Substitutions in a minibinder against a Halomonas ATPase

The target is an ATPase from Halomonas, possibly a single domain of it: MSVETVQQLLKMTRLLHTNLANSLEKASLSTKNEKVLMLLDYLSLHEKELSRVLALSEQDAQSAAIHTWCIEYFDKHAIALDNIDYSNMTFAEIMRSIVTIHNKIIELYRYLALRAESVVANELLNNLLTLEQHEAMRIVRDAQELEDL

The starting minibinder is: RREKAKKAIELLESHLSSQYASIGDDEGASFFEKAVSIIKRYINRISLDDDDDDESSSISSKLLYKLAKMFADLFSLSSGEARRRLRRRRRR

Modelled complex:
């Protein structure tokens, strides 16, 4: 996948979150363990709403379209849009997968923010970085509280 | 089972009502409807397989209340707060 503008980046990360939401929802239809099912529904809703927030922000990013050197990063770090099968994973395995994916997105935003060529692109990329960091921390906190019940 | 669903929905409404009043937009209402729909779907799937009405059912009620709280916690993401973070740039 080739990503050369901030708007294309937002589209790509929106699709990543949509694919996650769909994969989690698919697994929730066949999962019997009560806590795992609740985790899947929570994570699916979270990923869907994060995708929607990014879609709303794409319009705001139009004037911030800046060429970046992100193609090299995507190839090197293999951020994939492939569907993941969560249906037979444990609570811990699901969380490890979700945190790993979010950490890859966070590092992508950090990498690109450091290389932004304008103040507008730098500010947008840092806002995306902050959003993803806060939401990754939220899901870890909320999942831990659910697991402890 | 219908009582568990009602309690979970009431908890979600209680968590969101003060936040909804300040927002008053379609996106907040849509999020609330989605969260309630997911809770209802979960209860329907679980209640067909779980007929225990003793102390074990109190554990299931705790989990449903926790899920409702987790959905309410997501409200800041789907409201204007997350959008303000993405749009914060020139106001001081």
């Amino acid at each position: 996948m080739s990503v050369e503008t901030v708007q294309q980046l937002l589209k790509m990360t929106r699709l990543l979150h949509t694919n996650l939401a769909n994969s989690l929802e698919k697994a929730s239809l066949s999962t019997k363990n009560e806590k795992v099912l609740m985790l899947l529904d929570y994570l699916s809703l979270h990923e869907k709403e994060l995708s929607r927030v990014l879609a709303l922000s794409e319009q705001d990013a139009q004037s911030a379209a800046i060429h970046t050197w992100c193609i090299e990063y995507f190839d090197k770090h293999a951020i994939a849009l492939d569907n993941i099968d969560y249906s037979n994973m444990t609570f811990a395995e699901i969380m490890r997968s979700i945190v790993t994916i979010h950490n890859k997105i966070i590092e992508l935003y950090r990498y690109l923010a450091l290389r932004a060529e304008s103040v507008v692109a730098n500010e947008l990329l840092n806002n995306l970085l902050t959003l993803e960091q806060h939401e990754a921390m939220r899901i870890v906190r909320d999942a831990q509280e659910l697991e402890d019940l | 089972r219908r009582e568990k669903a009602k309690k979970a929905i009431e908890l979600l409404e209680s968590h969101l009502s003060s936040q909804y009043a300040s927002i008053g937009d379609d996106e907040g209402a849509s999020f609330f409807e989605k969260a309630v729909s997911i809770i209802k779907r979960y209860i329907n799937r679980i209640s067909l397989d779980d007929d225990d009405d003793d102390e074990s059912s109190s554990i299931s009620s705790k989990l449903l209340y926790k899920l409702a709280k987790m959905f309410a916690d997501l409200f800041s993401l789907s409201s204007g707060e997350a959008r303000r973070r993405l749009r914060r740039r020139r106001r001081r």

All structures here are predictions, and every verdict on binding comes from scoring their interfaces rather than from measurement.

The first variant makes A82Q in helix 3 of the starting design, our initial template, where the alanine rests against target Val53. Predicted binding is essentially unchanged. The glutamine only grazes target Leu56, so its extra length seems to find little use, and the template stays.

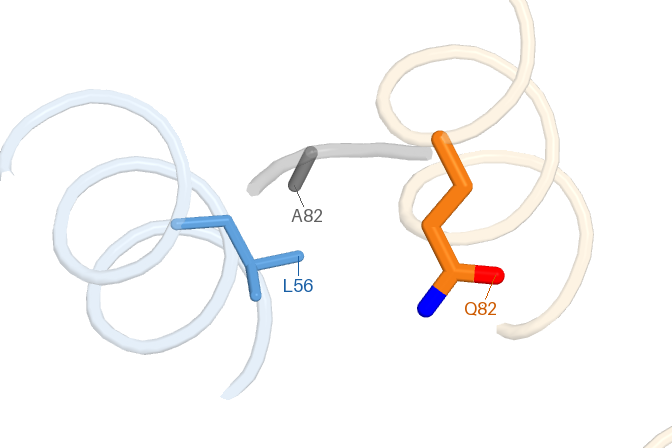
A82Q near target Leu56, with the old binder laid onto the new pose, the old side chain gray, the new one orange and target residues blue. Only one of the repeated predictions is pictured each time, with dashes for its possible hydrogen bonds; the discussion ignores those that don't recur across predictions.

A35I+L64M alters residues in helices 2 and 3 that lightly touch target Leu45 and Met38, respectively. This variant is a poorer predicted binder and is dropped. It cannot be placed on the target with confidence, so there are no reliable contacts to explain the result.

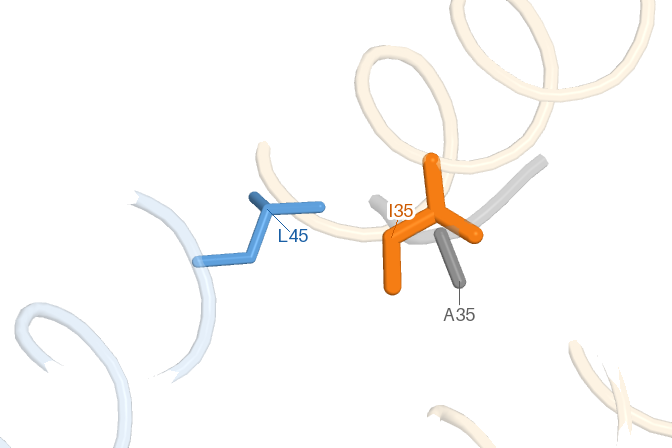
A35I beside target Leu45.

Y42H replaces a helix 2 tyrosine lying against target Leu37 and Met38. It is predicted to boost binding greatly, and the variant becomes the template. The histidine keeps that packing and adds a hydrogen bond to target Asp41, while binder Arg45, Leu67 and Glu81 settle against target Glu34, Tyr42 and Val53, respectively. A smaller, polar ring probably suits this spot, where hydrophobic side chains border a carboxylate.

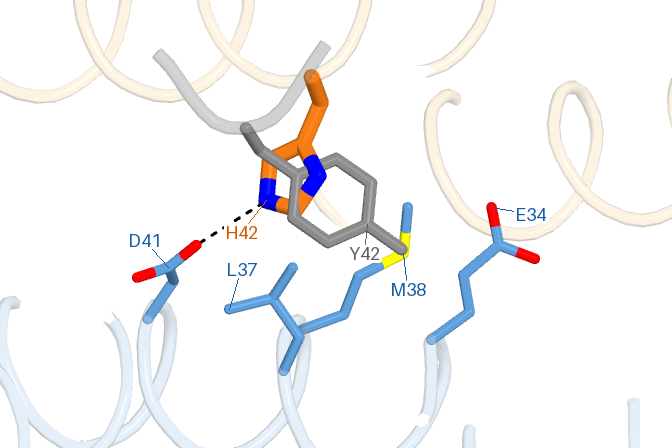
Y42H among target Glu34, Leu37, Met38 and Asp41.

In F31M+L77W, the outgoing helix 2 phenylalanine touches target Leu45 and Glu49, and the helix 3 leucine touches target Glu49, Leu50, Val53 and Glu135. The pair outperforms the template in silico, and both substitutions are carried forward. Met31 keeps the phenylalanine's partners and adds target Lys48. Trp77 lies against target Leu50, Val53, Leu131 and Glu135 and hydrogen-bonds to that glutamate. An indole offers both a broad nonpolar face and an NH donor, a plausible match here, though this variant cannot apportion the credit.

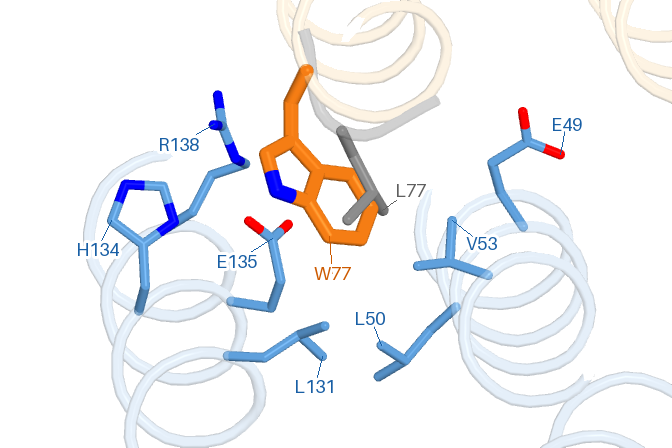
L77W with target Glu49, Leu50, Val53, Leu131 and Glu135.

R41Q+R45H+L63I+R85Q spans helices 2 and 3. Binder Arg41 skims target Asp41, Arg45 forms a salt bridge with target Glu34, and Leu63 nestles among target Glu34, Lys35, Met38, Leu146 and Leu149. Binder Arg85 engages target Leu56, Ser57 and Asp60. The variant is inferior by the score and is set aside. Gln41 and His45 make no lasting contact, Ile63 loses target Glu34 and Lys35, and Gln85 retains only target Leu56. Lost charge pairing and thinner packing could both contribute.

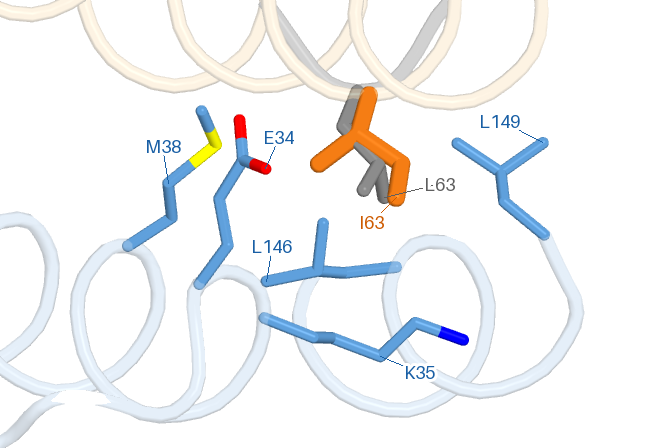
L63I among target Glu34, Lys35, Met38, Leu146 and Leu149.

S18E+R91L changes a helix 1 serine and an arginine near the binder's C-terminus, neither in regular contact with the target. The variant scores level with the template, which is retained. The new side chains also stay off the target, which probably explains the indifference.

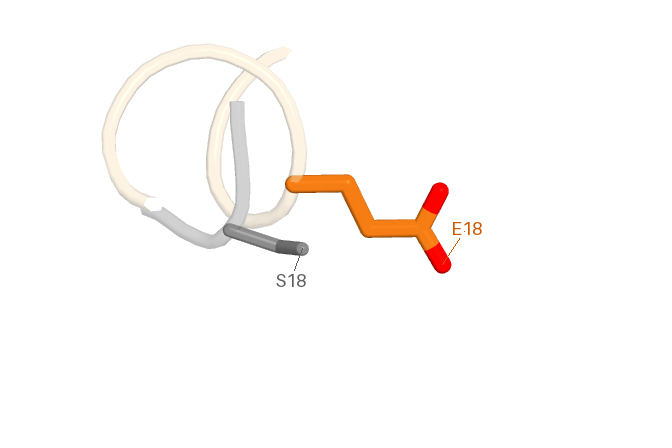
S18E, with no target residue near enough to draw.

A5V+S78A combines a helix 1 position outside the interface with a helix 3 serine that touches and hydrogen-bonds to target Glu49. Expected binding is much the same, and neither is adopted. Ala78 still leans on the glutamate, suggesting that the hydroxyl's bond adds little.

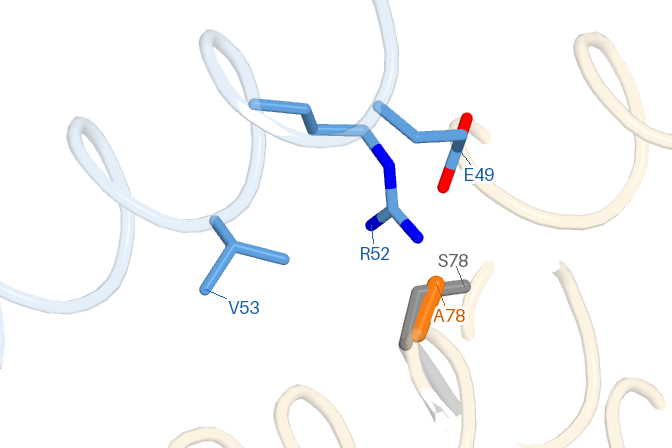
S78A with target Glu49, Arg52 and Val53.

K34F replaces a helix 2 lysine that sits near another positive charge, target Lys48. The result is a tie in silico, so the lysine stays. The phenylalanine does reach target Leu45, but neither that contact nor the removal of the like charge appears to count for much.

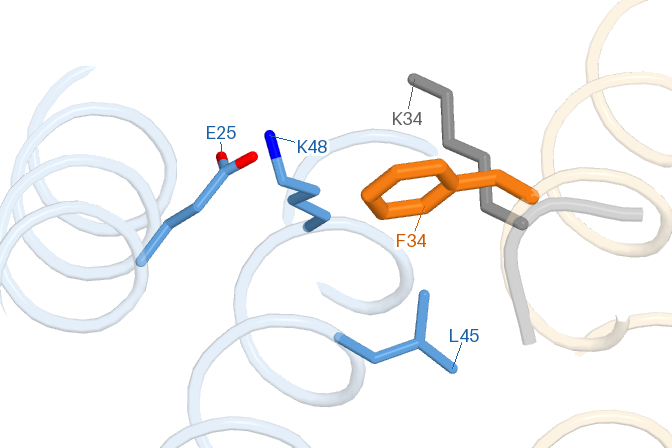
K34F with target Glu25, Leu45 and Lys48.

R85T+R89L alters the far end of helix 3. Binder Arg85 lies on target Leu56, hydrogen-bonds to Ser57 and pairs with Asp60, while binder Arg89 hydrogen-bonds to target Gln59. Predicted binding holds steady, and the template is unchanged. Thr85 touches target Leu56 and Asp60, and Leu89 touches target Gln59 and Asp60. Binder Arg92 takes over the salt bridge, which may compensate for the lost polar contacts.

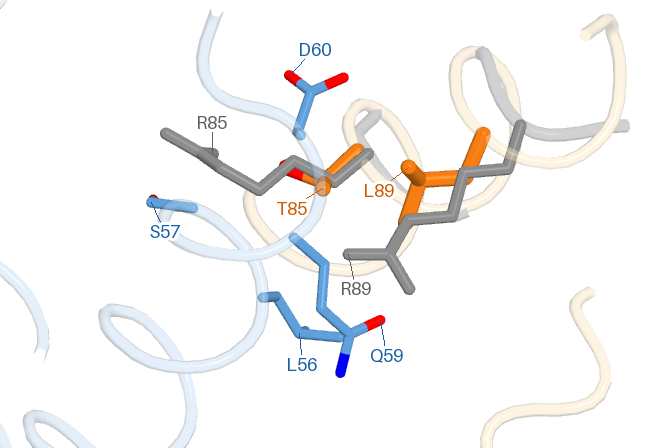
R85T+R89L with target Leu56, Ser57, Gln59 and Asp60.

W77L restores leucine where the tryptophan covers target Leu50, Val53 and Leu131 and bonds to Glu135. The variant is expected to be a far weaker binder, so Trp77 stays. The leucine reaches only target Glu135. Further along the helix, binder Glu81 loses target Val53, and binder Arg85 loses target Leu56 and Ser57. This isolates the tryptophan's contribution, at least alongside binder Met31, and suggests that it anchors this stretch of helix 3.

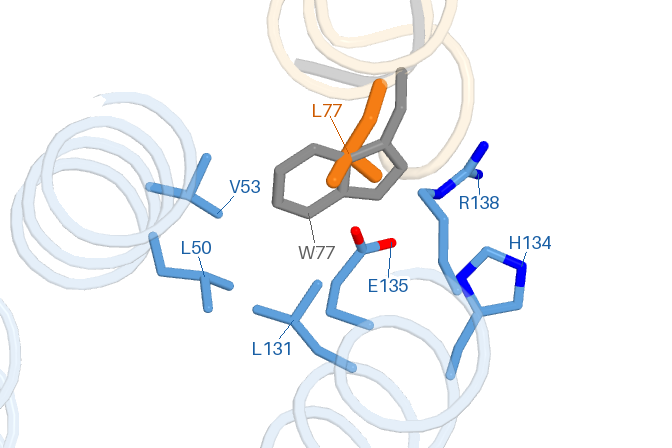
W77L with target Leu50, Val53, Leu131 and Glu135.

In L16F+Q19V+I39L+F71I, the only outgoing residue that engages the target is Phe71 of helix 3, which lies on target Tyr42 and Leu45. The combination is a better predicted binder and becomes the template. Ile71 keeps only target Leu45, and the other new residues remain outside the interface. Binder Ala35 and Ile38 close onto that leucine as Met31 leaves it, and binder His42 gains a hydrogen bond to target Glu34 as binder Ser60 loses its own. The helices may be seating differently, but no single substitution can be credited.

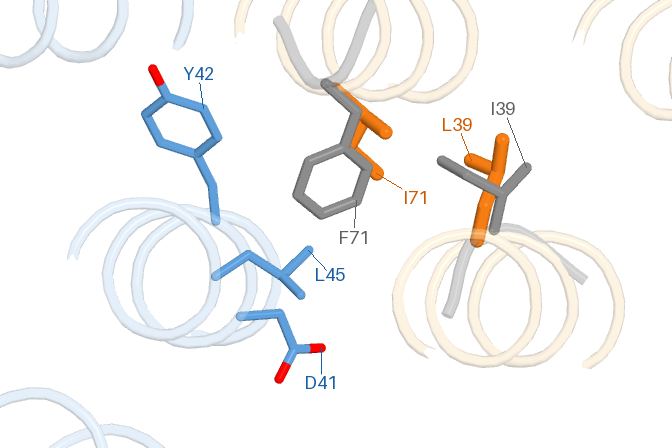
F71I+I39L with target Asp41, Tyr42 and Leu45.

L48D+S57L changes a helix 2 leucine and a loop serine, both clear of the target. The score hardly moves, and the pair is not kept. Neither replacement finds a partner, so these sharp changes in polarity presumably go unfelt at the interface.

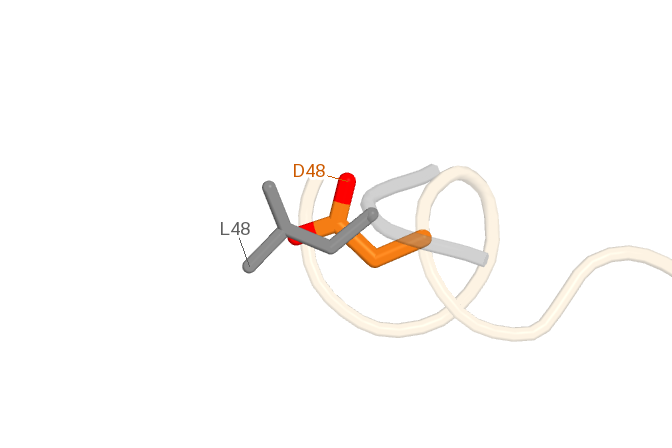
L48D, with no target residue in drawing range.

A82K+R89L replaces an alanine that brushes target Arg52 and Leu56 and the arginine bonded to target Gln59. Modelled binding is comparable, and the template stands. Lys82 lies along target Leu56, while Leu89 has no consistent partner. New salt bridges, from binder Glu27 to target Arg52 and binder Arg85 to target Asp60, may offset what is lost.

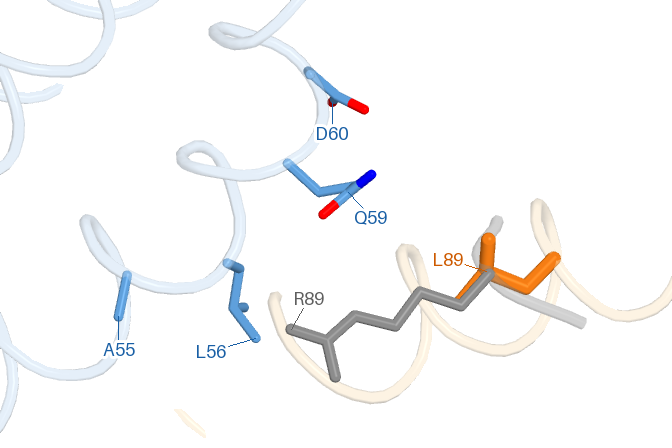
R89L with target Ala55, Leu56, Gln59 and Asp60.

K34F+S78A revisits the helix 2 lysine, now without a stable target contact, and the serine bonded to target Glu49. The variant is on a par with the template by the score and is not adopted. Phe34 again meets target Leu45 and Ala78 stays against target Glu49, so both positions appear tolerant in this background too.

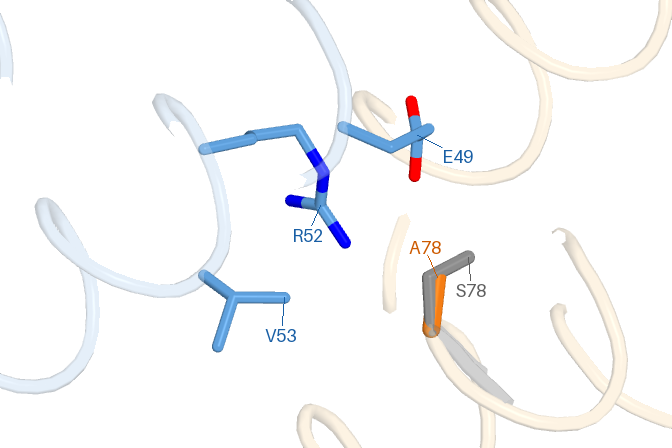
S78A near target Glu49, Arg52 and Val53.

A82Q is tried on the current template, where the alanine only skirts target Arg52 and Leu56. It is predicted neither to boost nor to diminish binding, and the alanine remains. The glutamine now makes fuller contact with target Leu56, apparently too peripheral a gain to matter.

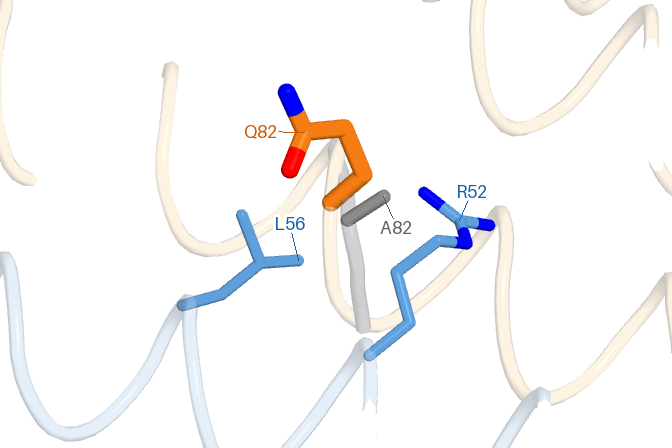
A82Q beside target Arg52 and Leu56.

S78A alone removes the hydroxyl that bonds to target Glu49. Computed binding is about equal, and the serine is retained. The alanine still touches that glutamate, as binder Trp77 now does, and binder Glu27 pairs with target Arg52. The hydrogen bond looks dispensable, perhaps because water serves the carboxylate equally well.

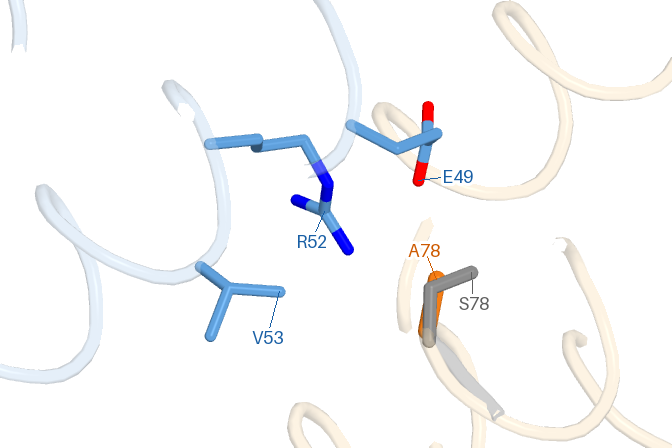
S78A alongside target Glu49, Arg52 and Val53.

D25E+K62Y+R85P+R89E changes a loop aspartate paired with target Arg52, a helix 3 lysine resting on target Leu149, and the arginines that contact target Leu56, Ser57 and Gln59. It underperforms in silico by a wide margin and is discarded. Tyr62 keeps target Leu149, but Glu25, Pro85 and Glu89 all disengage, and binder Lys66 loses its salt bridge to target Asp142. Since threonine at 85 and leucine at 89 are tolerated, losing the arginines is unlikely to be the whole cause. Proline may distort the helix, and Glu89 may be repelled by target Asp60, though the effects cannot be separated.

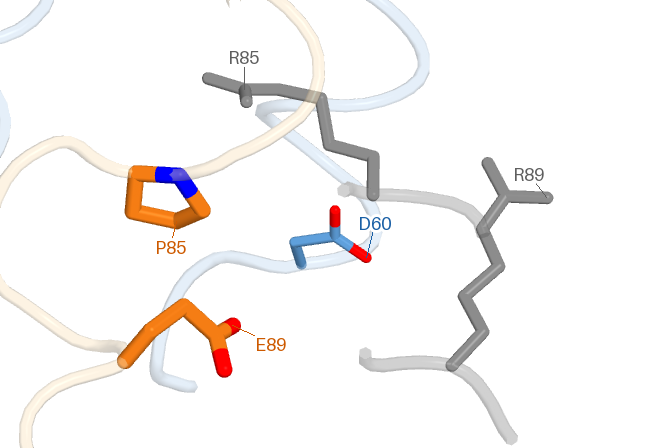
R85P+R89E near target Asp60, with the old binder laid onto the new pose.

The best design overall carries L16F+Q19V+F31M+I39L+Y42H+F71I+L77W. It has a confidently modelled interface and is expected to be a far stronger binder than the start: RREKAKKAIELLESHFSSVYASIGDDEGASMFEKAVSILKRHINRISLDDDDDDESSSISSKLLYKLAKMIADLFSWSSGEARRRLRRRRRR

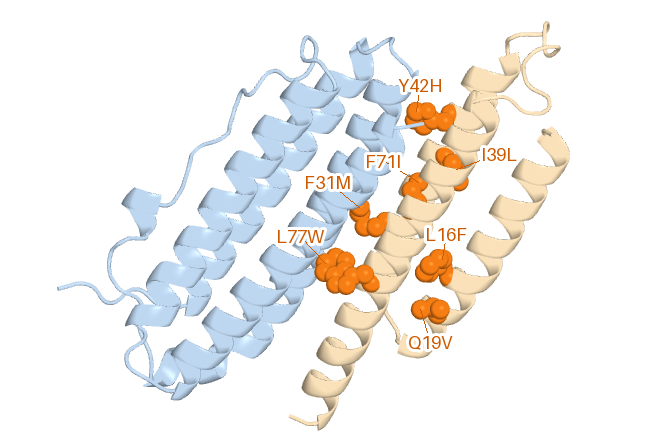
The whole final complex, with the target pale blue, the binder pale orange and side chains that differ from the start as orange spheres.

For this target, the predictions favor side chains that cover hydrophobic patches while hydrogen-bonding to neighboring carboxylates. The clearest cases are binder His42, on target Leu37 and Met38 with bonds to Glu34 and Asp41, and binder Trp77, on target Leu50, Val53 and Leu131 with a bond to Glu135.

The surrounding packing is largely nonpolar, though not tested residue by residue. Binder Ala35, Ile38, Ile71 and Leu74 enclose target Leu45, binder Leu63 and Leu67 cover target Met38, and binder Met70 meets target Tyr42 and Leu146. Complementary charges accompany it, with binder Asp25 facing target Arg52, binder Arg45 facing target Glu34, and binder Lys66 facing target Asp142 and Glu145.

The substitutions tried at binder positions 34, 78 and 82 offer no predicted gain. The predictions argue against returning to tyrosine at 42 or leucine at 77. Less certainly, because these changes come in groups, they also disfavor A35I with L64M, stripping several interface arginines at once, and placing proline or acidic residues in helix 3 near target Asp60.